Engineer: The target is a bacterial DUF2442 domain-containing protein. Its site is mostly helices and loops, and the binder is an antibody Fv.

Target: MNPRIKQVIPRDDYKLLLFFTNGEKGVYDCLHLLDFGVFKELQDKNYFKLAKALHGTVVWPHEQDICPDTLYLDSVKENA

Starting design: VH: EVKLVESGGGLVKPGGSLKLSCAASGFTLSSLILSWIRQTPEKRLEWVATILSVSSDTYYPDSVKGRFTISKDNARNTLYLQMSSLRSGDTALYYCTRQSSELLGLTVWGQGTTVTVSS VL: DVLMTQTPLSLPVSLGDQASISCRSSQSLLNEVLGNKLEWYLQKPGQSPKLLIYKASNRFSGVPDRFSGSGSGTDFTLKISRVEAEDLGVYYCFQTSNELFTFGSGTKLEIK

Predicted starting complex, target first:
């Protein structure tokens, strides 16, 4: 079972700074999503900043969410 | 090393069905955008299907919508293309491809598997 | 649907020549956030296509600097400043806007 999201800090460049339950940190780049379906709304930086950690993943108010395994596997990790 | 290997192509009659597989190694399917691209005998490249790993949402051009289904099995690390109601115009070499989250385009391609639709 | 018109369809050159390939889309490919959603691929004989240029002008890792992409919106150009034998093959432009993806018809770069 991959670690889950404990905290998220959205950045102005459409990246998410992620803190995982195992103590790791990672950066996830959302740019590739922004031309697809419900994720098009994230192009608005004021809306993008509303990301929050909920139930082990990242969600936005209008029910966009990202698979937590994807967030862990596809984020660029920082060494401790 | 990062690798995609397609299989399941063959000869099929019009109206028939076929399921293509794409085995991934060196990375997991749960982290990427995955697509099927086909190349016709005339050497035209055509996009066929895309699946987003983040949501499992799928996208298709009108030419295959309703006839083709992209899916994945994360446990087997395998991408699929289920094709039905096949037509002669579906004859092509089918590639699976992936795009990284960094918007770098289609950075990994398999060698392809050939589908021939002929009476 | 977004139509991609690629010219020329065949481009005979001598080694060392400059080559120029044009790609025109029926709609703007410029996104305010994502930039120009236009890529260039080379398919050498017997091989799968390989990415050369993304976002209209950025060279992918390992692509020689003799390849350059330019243009914005609807008109795009790929240039090869000094053609080498390894550059021969078919070049495709590719657009990725709005979940509808379209390749150009291809340009075959070949020796005179």
């Amino acid at each position: 079972m991959n670690p889950r999201i404990k905290q998220v800090i959205p950045r102005d460049d459409y990246k998410l700074l992620l803190f995982f339950t195992n103590g790791e940190k990672g950066v996830y780049d959302c740019l590739h999503l922004l031309d697809f379906g419900v994720f098009k709304e994230l192009q608005d930086k004021n809306y993008f900043k509303l990301a929050k950690a909920l139930h082990g993943t990242v969600v936005w108010p209008h029910e966009q969410d990202i698979c937590p395994d994807t967030l862990y596997l596809d984020s660029v990790k920082e060494n401790a | 090393e990062v690798k995609l290997v397609e299989s399941g192509g063959g000869l099929v009659k019009p109206g028939g069905s076929l399921k293509l597989s794409c085995a991934a190694s060196g990375f997991t399917l749960s982290s990427l955008i995955l697509s099927w691209i086909r190349q016709t005998p005339e050497k035209r490249l055509e996009w066929v299907a895309t699946i987003l790993s983040v949501s499992s949402d799928t996208y298709y051009p009108d030419s295959v919508k309703g006839r083709f289904t992209i899916s994945k099995d994360n446990a087997r690390n395998t991408l699929y293309l289920q094709m039905s109601s096949l037509r002669s115009g579906d004859t092509a070499l089918y590639y699976c491809t992936r795009q990284s989250s960094e918007l770098l385009g289609l950075t990994v391609w398999g060698q392809g598997t050939t589908v021939t639709v002929s009476s | 649907d977004v139509l991609m018109t690629q010219t020329p369809l065949s481009l005979p050159v001598s080694l060392g020549d400059q080559a120029s390939i044009s790609c025109r889309s029926s709609q703007s490919l410029l996104n305010e956030v994502l930039g120009n959603k236009l890529e260039w691929y080379l398919q050498k004989p017997g091989q799968s296509p390989k990415l050369l240029i993304y976002k209209a002008s950025n060279r992918f890792s390992g692509v020689p600097d003799r390849f350059s992409g330019s243009g914005s919106g609807t008109d795009f150009t790929l240039k090869i400043s000094r053609v080498e034998a390894e550059d021969l093959g078919v070049y495709y432009c590719f657009q990725t806007s709005n979940e509808l993806f379209t390749f150009g018809s291809g340009t075959k770069l070949e020796i005179k």

Analyst: Every structure and outcome here is computed, judged at a predicted interface rather than measured. Numbering runs sequentially along each chain, not by an antibody scheme.

At the start, heavy Ile33, Leu52 and Tyr59 and light Phe101 surround target Phe36. Heavy Val54 lies against target Leu33, Phe39, Ile66 and Thr70. Light Lys37 and Glu99 form salt bridges with target Asp35 and Lys40, respectively.

Engineer: Is the variant with heavy S31T and S101E worth synthesizing for tighter binding?

Analyst: Probably not; predicted binding looks unchanged, so the start remains the running best. Heavy Ser31 rests on target Leu73 and Asp74, while threonine only grazes Asp74. Heavy Glu101 gives up serine's hydrogen bonds to target His32 and Asp74 and brings a negative charge near that aspartate. The contacts don't explain why this is tolerated.

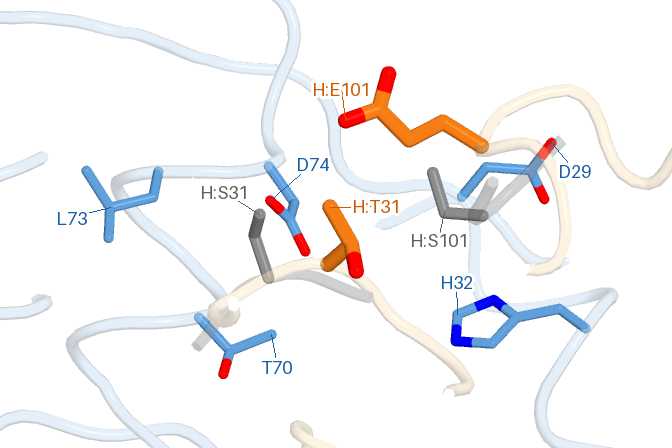
Heavy S31T and S101E near target His32, Leu73 and Asp74, with old side chains gray, new ones orange and target residues blue. The close-ups each come from a single predicted structure, whose polar contacts are dashed; the text goes by what most predictions agree on, which may be fewer bonds.

Engineer: Is heavy L52I with light N98Q going to bind worse?

Analyst: Yes, it is predicted to. Heavy Leu52 touches target Phe36, and light Asn98 has a backbone hydrogen bond to target Asp35. The variant cannot be placed reliably, so the fate of both contacts is unknown.

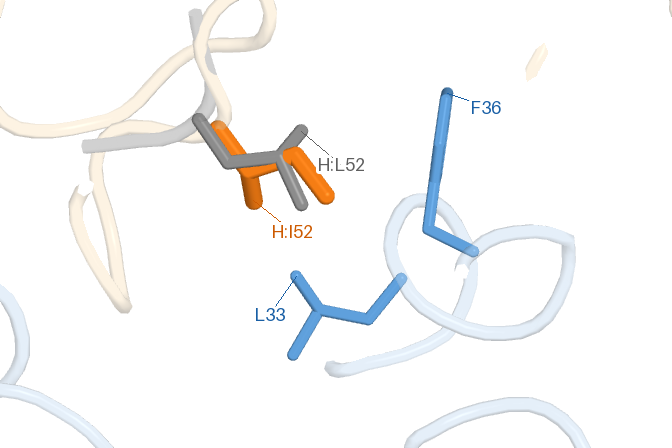
Heavy L52I beside target Leu33 and Phe36.

Engineer: Do light N31H, L34S and F101Y reduce the hold on the target?

Analyst: Yes, the predicted hold is reduced, and the pose is uncertain. Originally, light Leu34 covers target Leu31, Leu34 and Asp35, light Phe101 meets target Phe36, and light Asn31 skims the surface. Serine may leave the leucine patch uncovered, but no substitution is isolated.

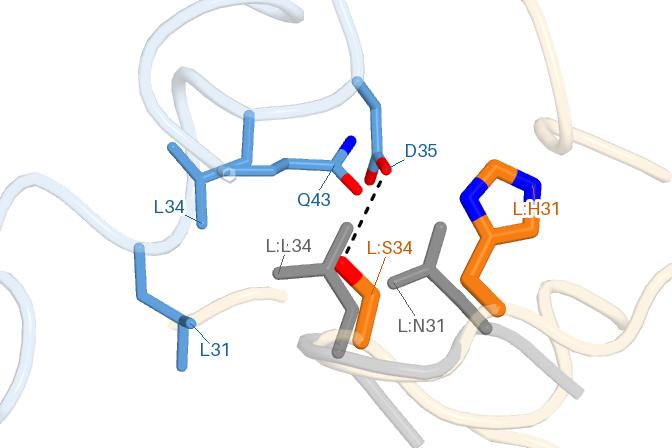
Light L34S and N31H with target Leu31, Leu34, Asp35 and Gln43.

Engineer: What is the expected affinity change for heavy S31T with Y59W?

Analyst: None to speak of is predicted. Heavy Thr31 again loses target Leu73 and only brushes Asp74. Heavy Trp59 meets target Phe36 as tyrosine does, suggesting either ring can serve.

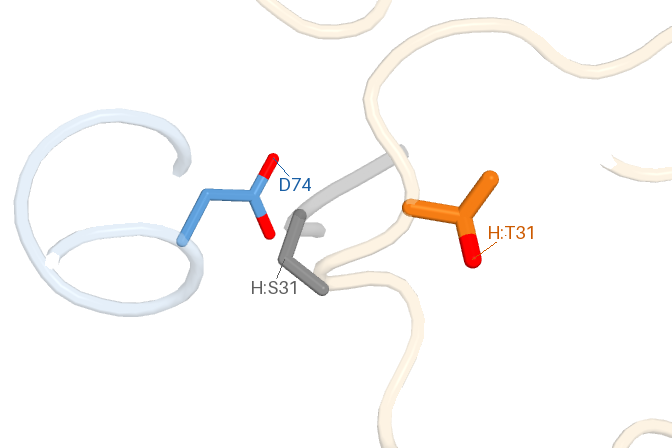
Heavy S31T near target Asp74, with the old binder laid onto the new pose.

Engineer: Is heavy S101A with L103I worth making?

Analyst: Probably not; computed binding is about the same. Heavy Ala101 stays against target His32 without serine's hydrogen bonds. Heavy Ile103 lets go of target Leu31 and His32, but heavy Leu104 takes over both, which may compensate.

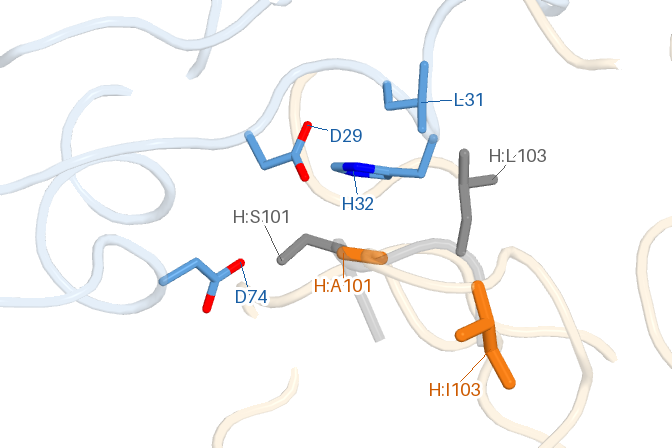
Heavy S101A and L103I near target Leu31, His32 and Asp74.

Engineer: Will heavy S101G and L103Y with light L34R bind worse?

Analyst: Yes, worse in the prediction, with no dependable pose. The substitutions replace heavy Ser101, whose hydroxyl can bond to target Asp74, and two leucines touching target Leu31. Charged arginine may suit that greasy patch poorly, though any of the three could be responsible.

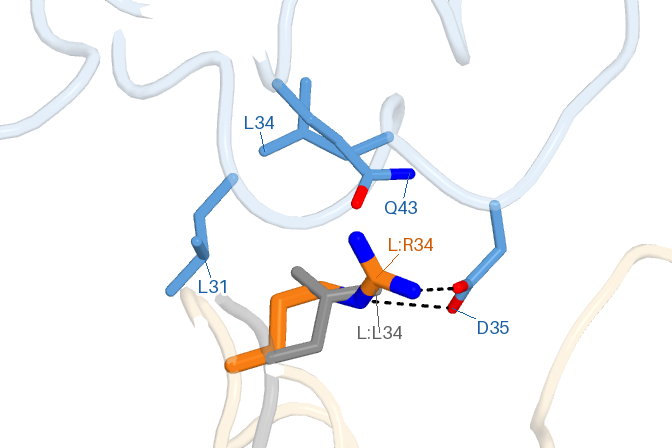
Light L34R with target Leu31, Leu34 and Asp35.

Engineer: Do heavy S31T, S53D and L104F loosen the hold?

Analyst: No, the predicted hold becomes firmer, and all three enter the running best. Heavy Ser53 hardly reaches the target, whereas aspartate hydrogen-bonds to target Tyr28 and His32 and adds a backbone hydrogen bond to Thr70. That plausibly outweighs the like charge of nearby target Asp74, though the credit cannot be divided. Heavy Thr31 keeps only target Leu73, heavy Val54 loses target Thr70, and heavy position 104 has no steady contact before or after.

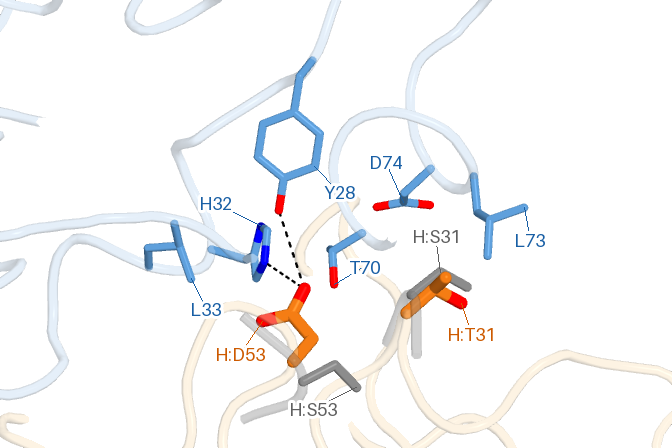
Heavy S53D and S31T among target Tyr28, His32, Thr70, Leu73 and Asp74.

Engineer: What affinity change is expected from heavy S101E with light L100S?

Analyst: A predicted decrease. Heavy Glu101 loses serine's contact with target His32, and heavy Leu103 yields target Leu31 to heavy Phe104. Light Asn31 gains a hydrogen bond to target Gln43. Light position 100 has no lasting contact either way, so any effect there is probably indirect.

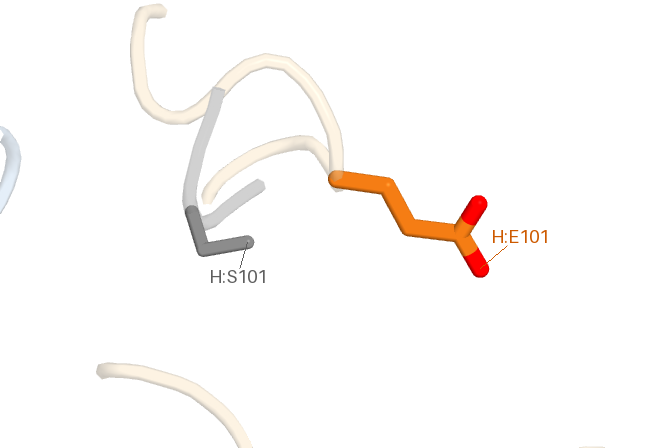
Heavy S101E, with the old binder laid onto the new pose and no target residue close enough to draw.

Engineer: Is heavy V54T with light V33I worth synthesizing?

Analyst: No, it is predicted to bind worse. Heavy Val54 nestles against target Leu33, Phe39 and Ile66 and bonds backbone to backbone with Cys67; threonine retains only Ile66. Despite its similar shape, its hydroxyl may be unwelcome in that hydrophobic pocket. Light Ile33 adds a contact with target Leu34, but light Leu34 loses its own.

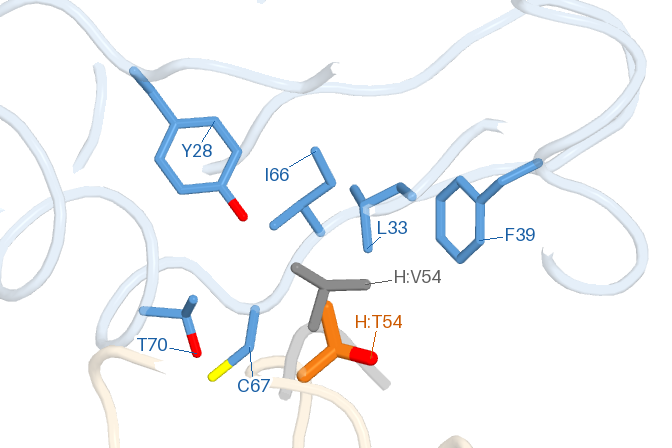
Heavy V54T among target Leu33, Phe39, Ile66 and Cys67.

Engineer: Is heavy L52R with Y59S going to bind worse?

Analyst: Yes, far worse by prediction, and without a trustworthy pose. In the running best, heavy Leu52 touches target Phe36 and Phe39, and heavy Tyr59 touches target Phe36 and Gly37. A charge and a small polar side chain probably dismantle that nonpolar cover.

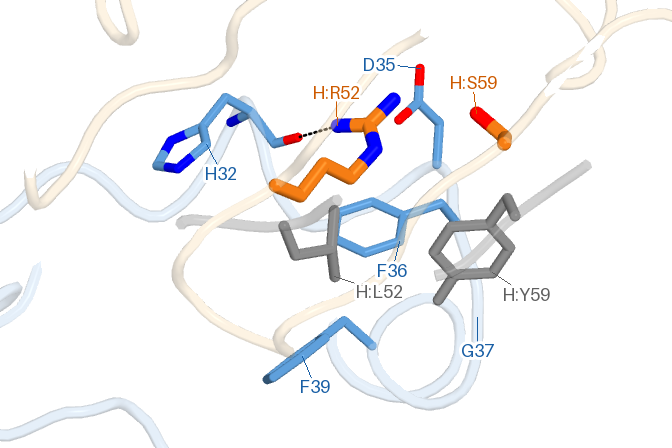
Heavy L52R and Y59S around target Phe36, Gly37 and Phe39.

Engineer: Does heavy D53E with light F101V weaken the hold?

Analyst: Yes, the modelled hold is reduced. Heavy Glu53 keeps aspartate's contacts, while light Val101 loses phenylalanine's contact with target Phe36. The missing ring is the likelier cause, although heavy Phe104 also replaces heavy Leu103 on target Leu31 and His32.

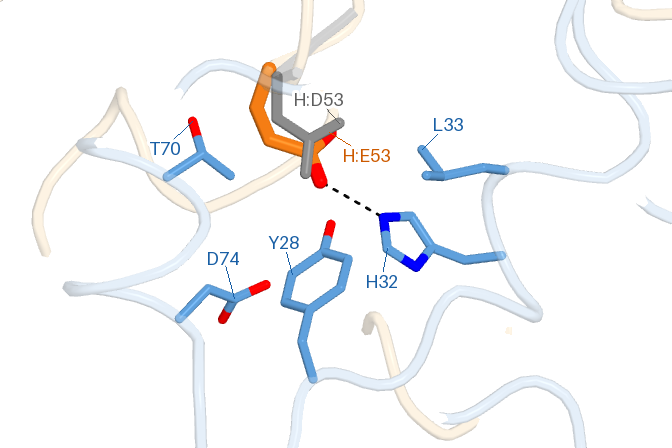
Heavy D53E near target Tyr28, His32, Thr70 and Asp74.

Engineer: How is affinity expected to change with heavy T31N and light N98T?

Analyst: A large decrease is predicted. Heavy Thr31 leans on target Leu73, and light Asn98 has its backbone bond to target Asp35. No reliable structure emerges for the variant, so contacts cannot explain the size of the drop.

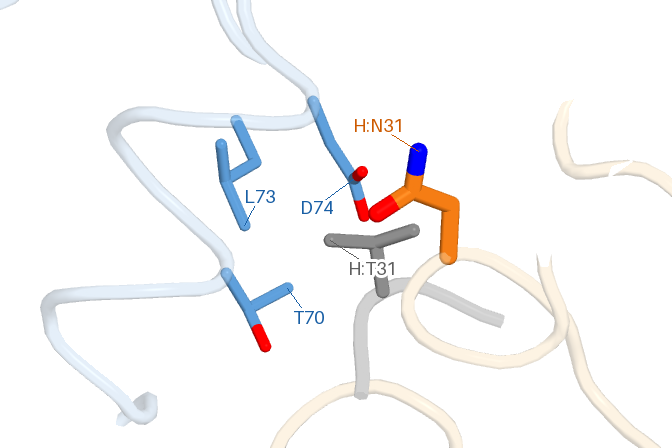
Heavy T31N beside target Thr70, Leu73 and Asp74.

Engineer: Is the light N31Y, L34M and F101M variant worth making?

Analyst: No, predicted binding is far worse, with the pose unresolved. Light Asn31 is only in glancing contact, but light Leu34 covers the target's leucine patch and light Phe101 meets target Phe36. Flexible methionines may fit those surfaces less well, or tyrosine may crowd the edge.

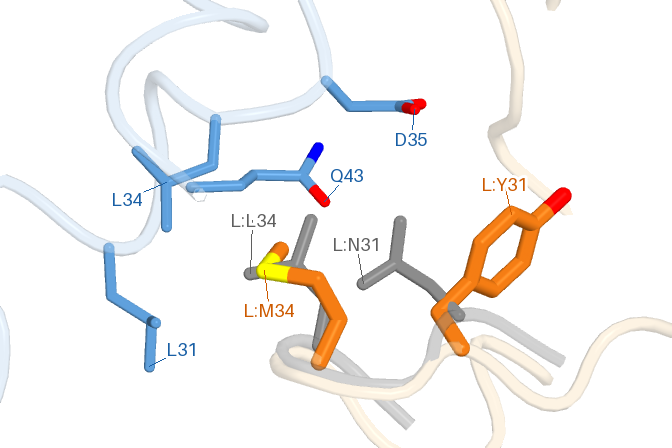
Light L34M and N31Y with target Leu31, Leu34, Asp35 and Gln43.

Engineer: Will heavy Q99R with light K37R bind worse?

Analyst: No, it is predicted to bind better, and both join the running best. Light Lys37 by now only rests against target Asp35; arginine, with its broad charged tip, makes a salt bridge. Heavy Arg99 loses glutamine's faint touch on target His32. Meanwhile heavy Phe104 takes target Leu31 and His32 from heavy Leu103, and light Asn31 hydrogen-bonds to target Gln43. The bridge may explain the gain, but so may these shifts.

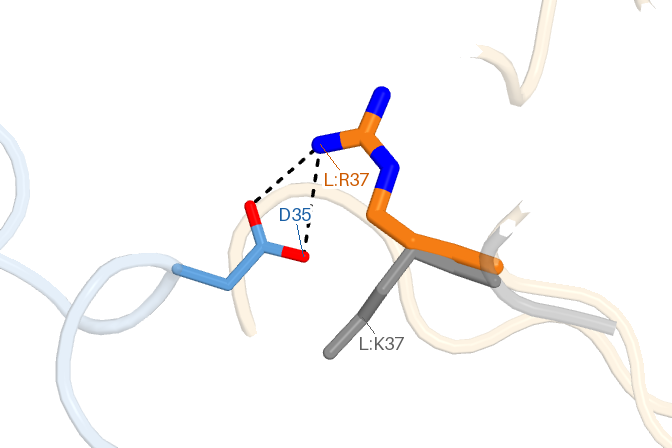
Light K37R beside target Asp35.

Engineer: Do heavy Y59W and S101E reduce the hold?

Analyst: Yes, the computed hold weakens. Heavy Trp59 keeps target Phe36 but not Gly37. Heavy Glu101 still touches target His32, yet heavy Ile33 loses that histidine, and heavy Asp53 loses its hydrogen bonds to it and to target Thr70. Glutamate may disturb this acidic neighborhood, outweighing gains such as a salt bridge from heavy Arg99 to target Asp35.

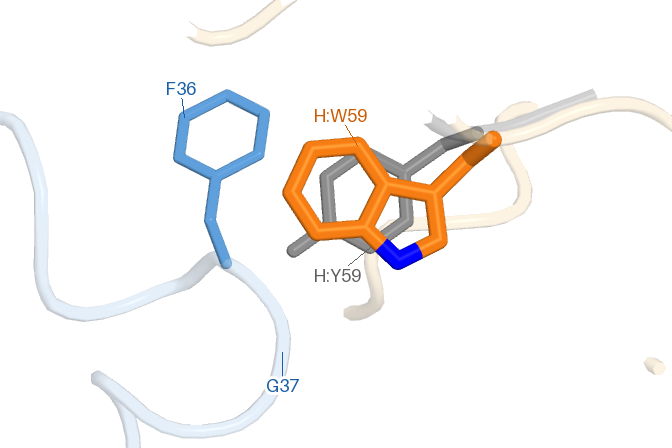
Heavy Y59W beside target Phe36 and Gly37.

Engineer: What is the expected affinity change for heavy L32S with Y59W?

Analyst: A predicted increase, so both go into the running best. Heavy Trp59 again keeps target Phe36 and drops Gly37, and heavy position 32 has no steady contact as leucine or serine. The contacts don't explain the gain; an effect on loop shape is possible.

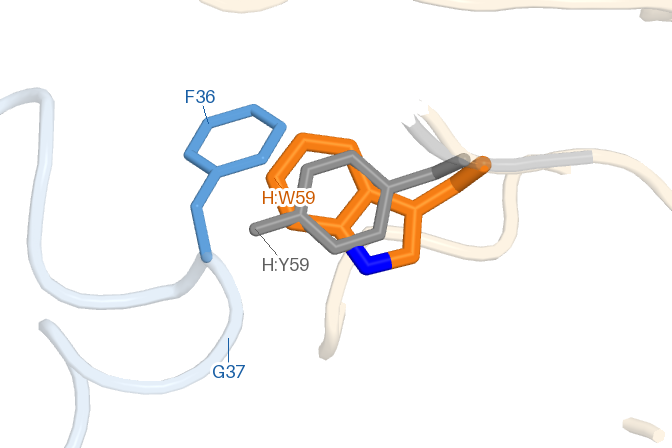
Heavy Y59W with target Phe36 and Gly37.

Engineer: Is heavy S101G with light F101L worth synthesizing?

Analyst: No, it is expected to bind far worse. Heavy Gly101 keeps only a trace of serine's contact with target His32, and light Leu101 loses target Phe36, as valine does. Heavy Leu103 also reclaims target Leu31 and His32 from heavy Phe104. Both smaller side chains may leave gaps.

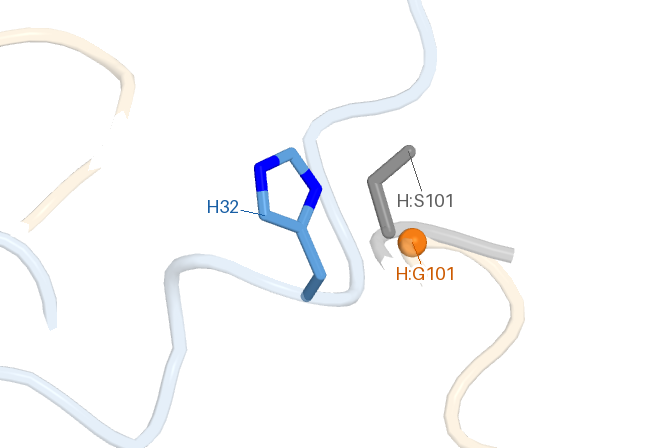
Heavy S101G beside target His32.

Engineer: Is heavy V54I with light V33Y and R37S going to bind worse?

Analyst: Yes, far worse in the prediction, with no credible placement. Serine cannot keep light Arg37's salt bridge to target Asp35. The larger side chains may also crowd heavy Val54's pocket and light Val33's seat on target Tyr14, but these effects cannot be separated.

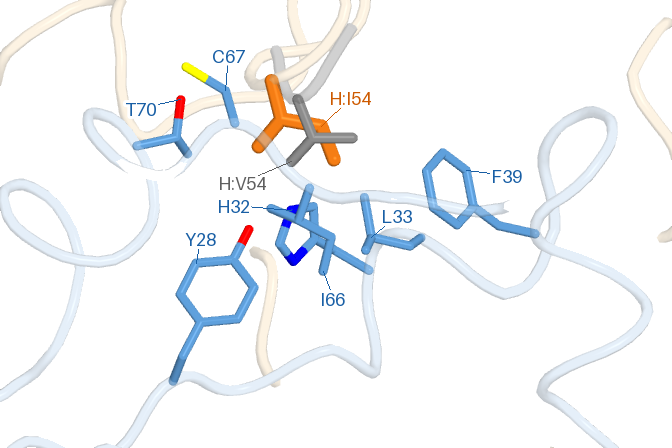
Heavy V54I among target Leu33, Phe39, Ile66 and Cys67.

Engineer: Which design is best overall?

Analyst: The one carrying heavy S31T, L32S, S53D, Y59W, Q99R and L104F with light K37R. It is predicted to bind far better than the start, with moderate confidence in its interface.

Final design: VH: EVKLVESGGGLVKPGGSLKLSCAASGFTLSTSILSWIRQTPEKRLEWVATILDVSSDTWYPDSVKGRFTISKDNARNTLYLQMSSLRSGDTALYYCTRRSSELFGLTVWGQGTTVTVSS VL: DVLMTQTPLSLPVSLGDQASISCRSSQSLLNEVLGNRLEWYLQKPGQSPKLLIYKASNRFSGVPDRFSGSGSGTDFTLKISRVEAEDLGVYYCFQTSNELFTFGSGTKLEIK

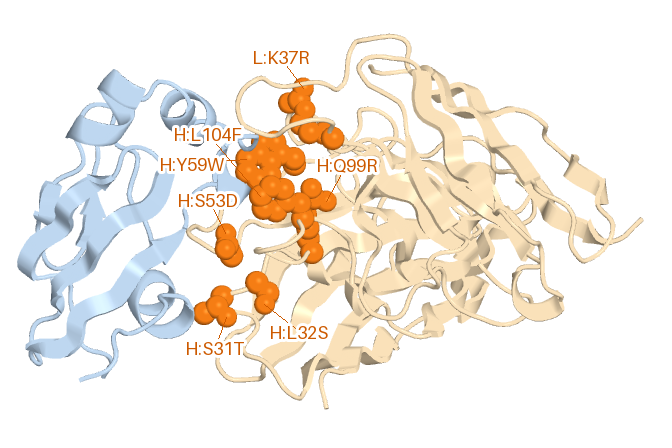
The whole final complex, with the target pale blue, the binder pale orange and side chains that differ from the start as orange spheres.

Engineer: What does this target want from a binder?

Analyst: The predictions favor a nonpolar enclosure for target Phe36: heavy Ile33 and Leu52, an aromatic at heavy 59, and light Phe101. They favor valine at heavy 54 against target Leu33, Phe39 and Ile66, with light Leu34 and heavy Phe104 covering target Leu31.

Among polar contacts, they favor heavy Asp53 bonding to target His32 and Thr70, light Arg37 paired with target Asp35, and light Glu99 with target Lys40. A small side chain at heavy 101, serine or perhaps alanine, suits target His32.

Because the substitutions come in groups, the cautions are inferences. The predictions lean against glutamate or glycine at heavy 101, against replacing heavy Leu52 or Val54 or light Leu34, Asn98 or Phe101 even with similar residues, and against removing the positive charge facing target Asp35.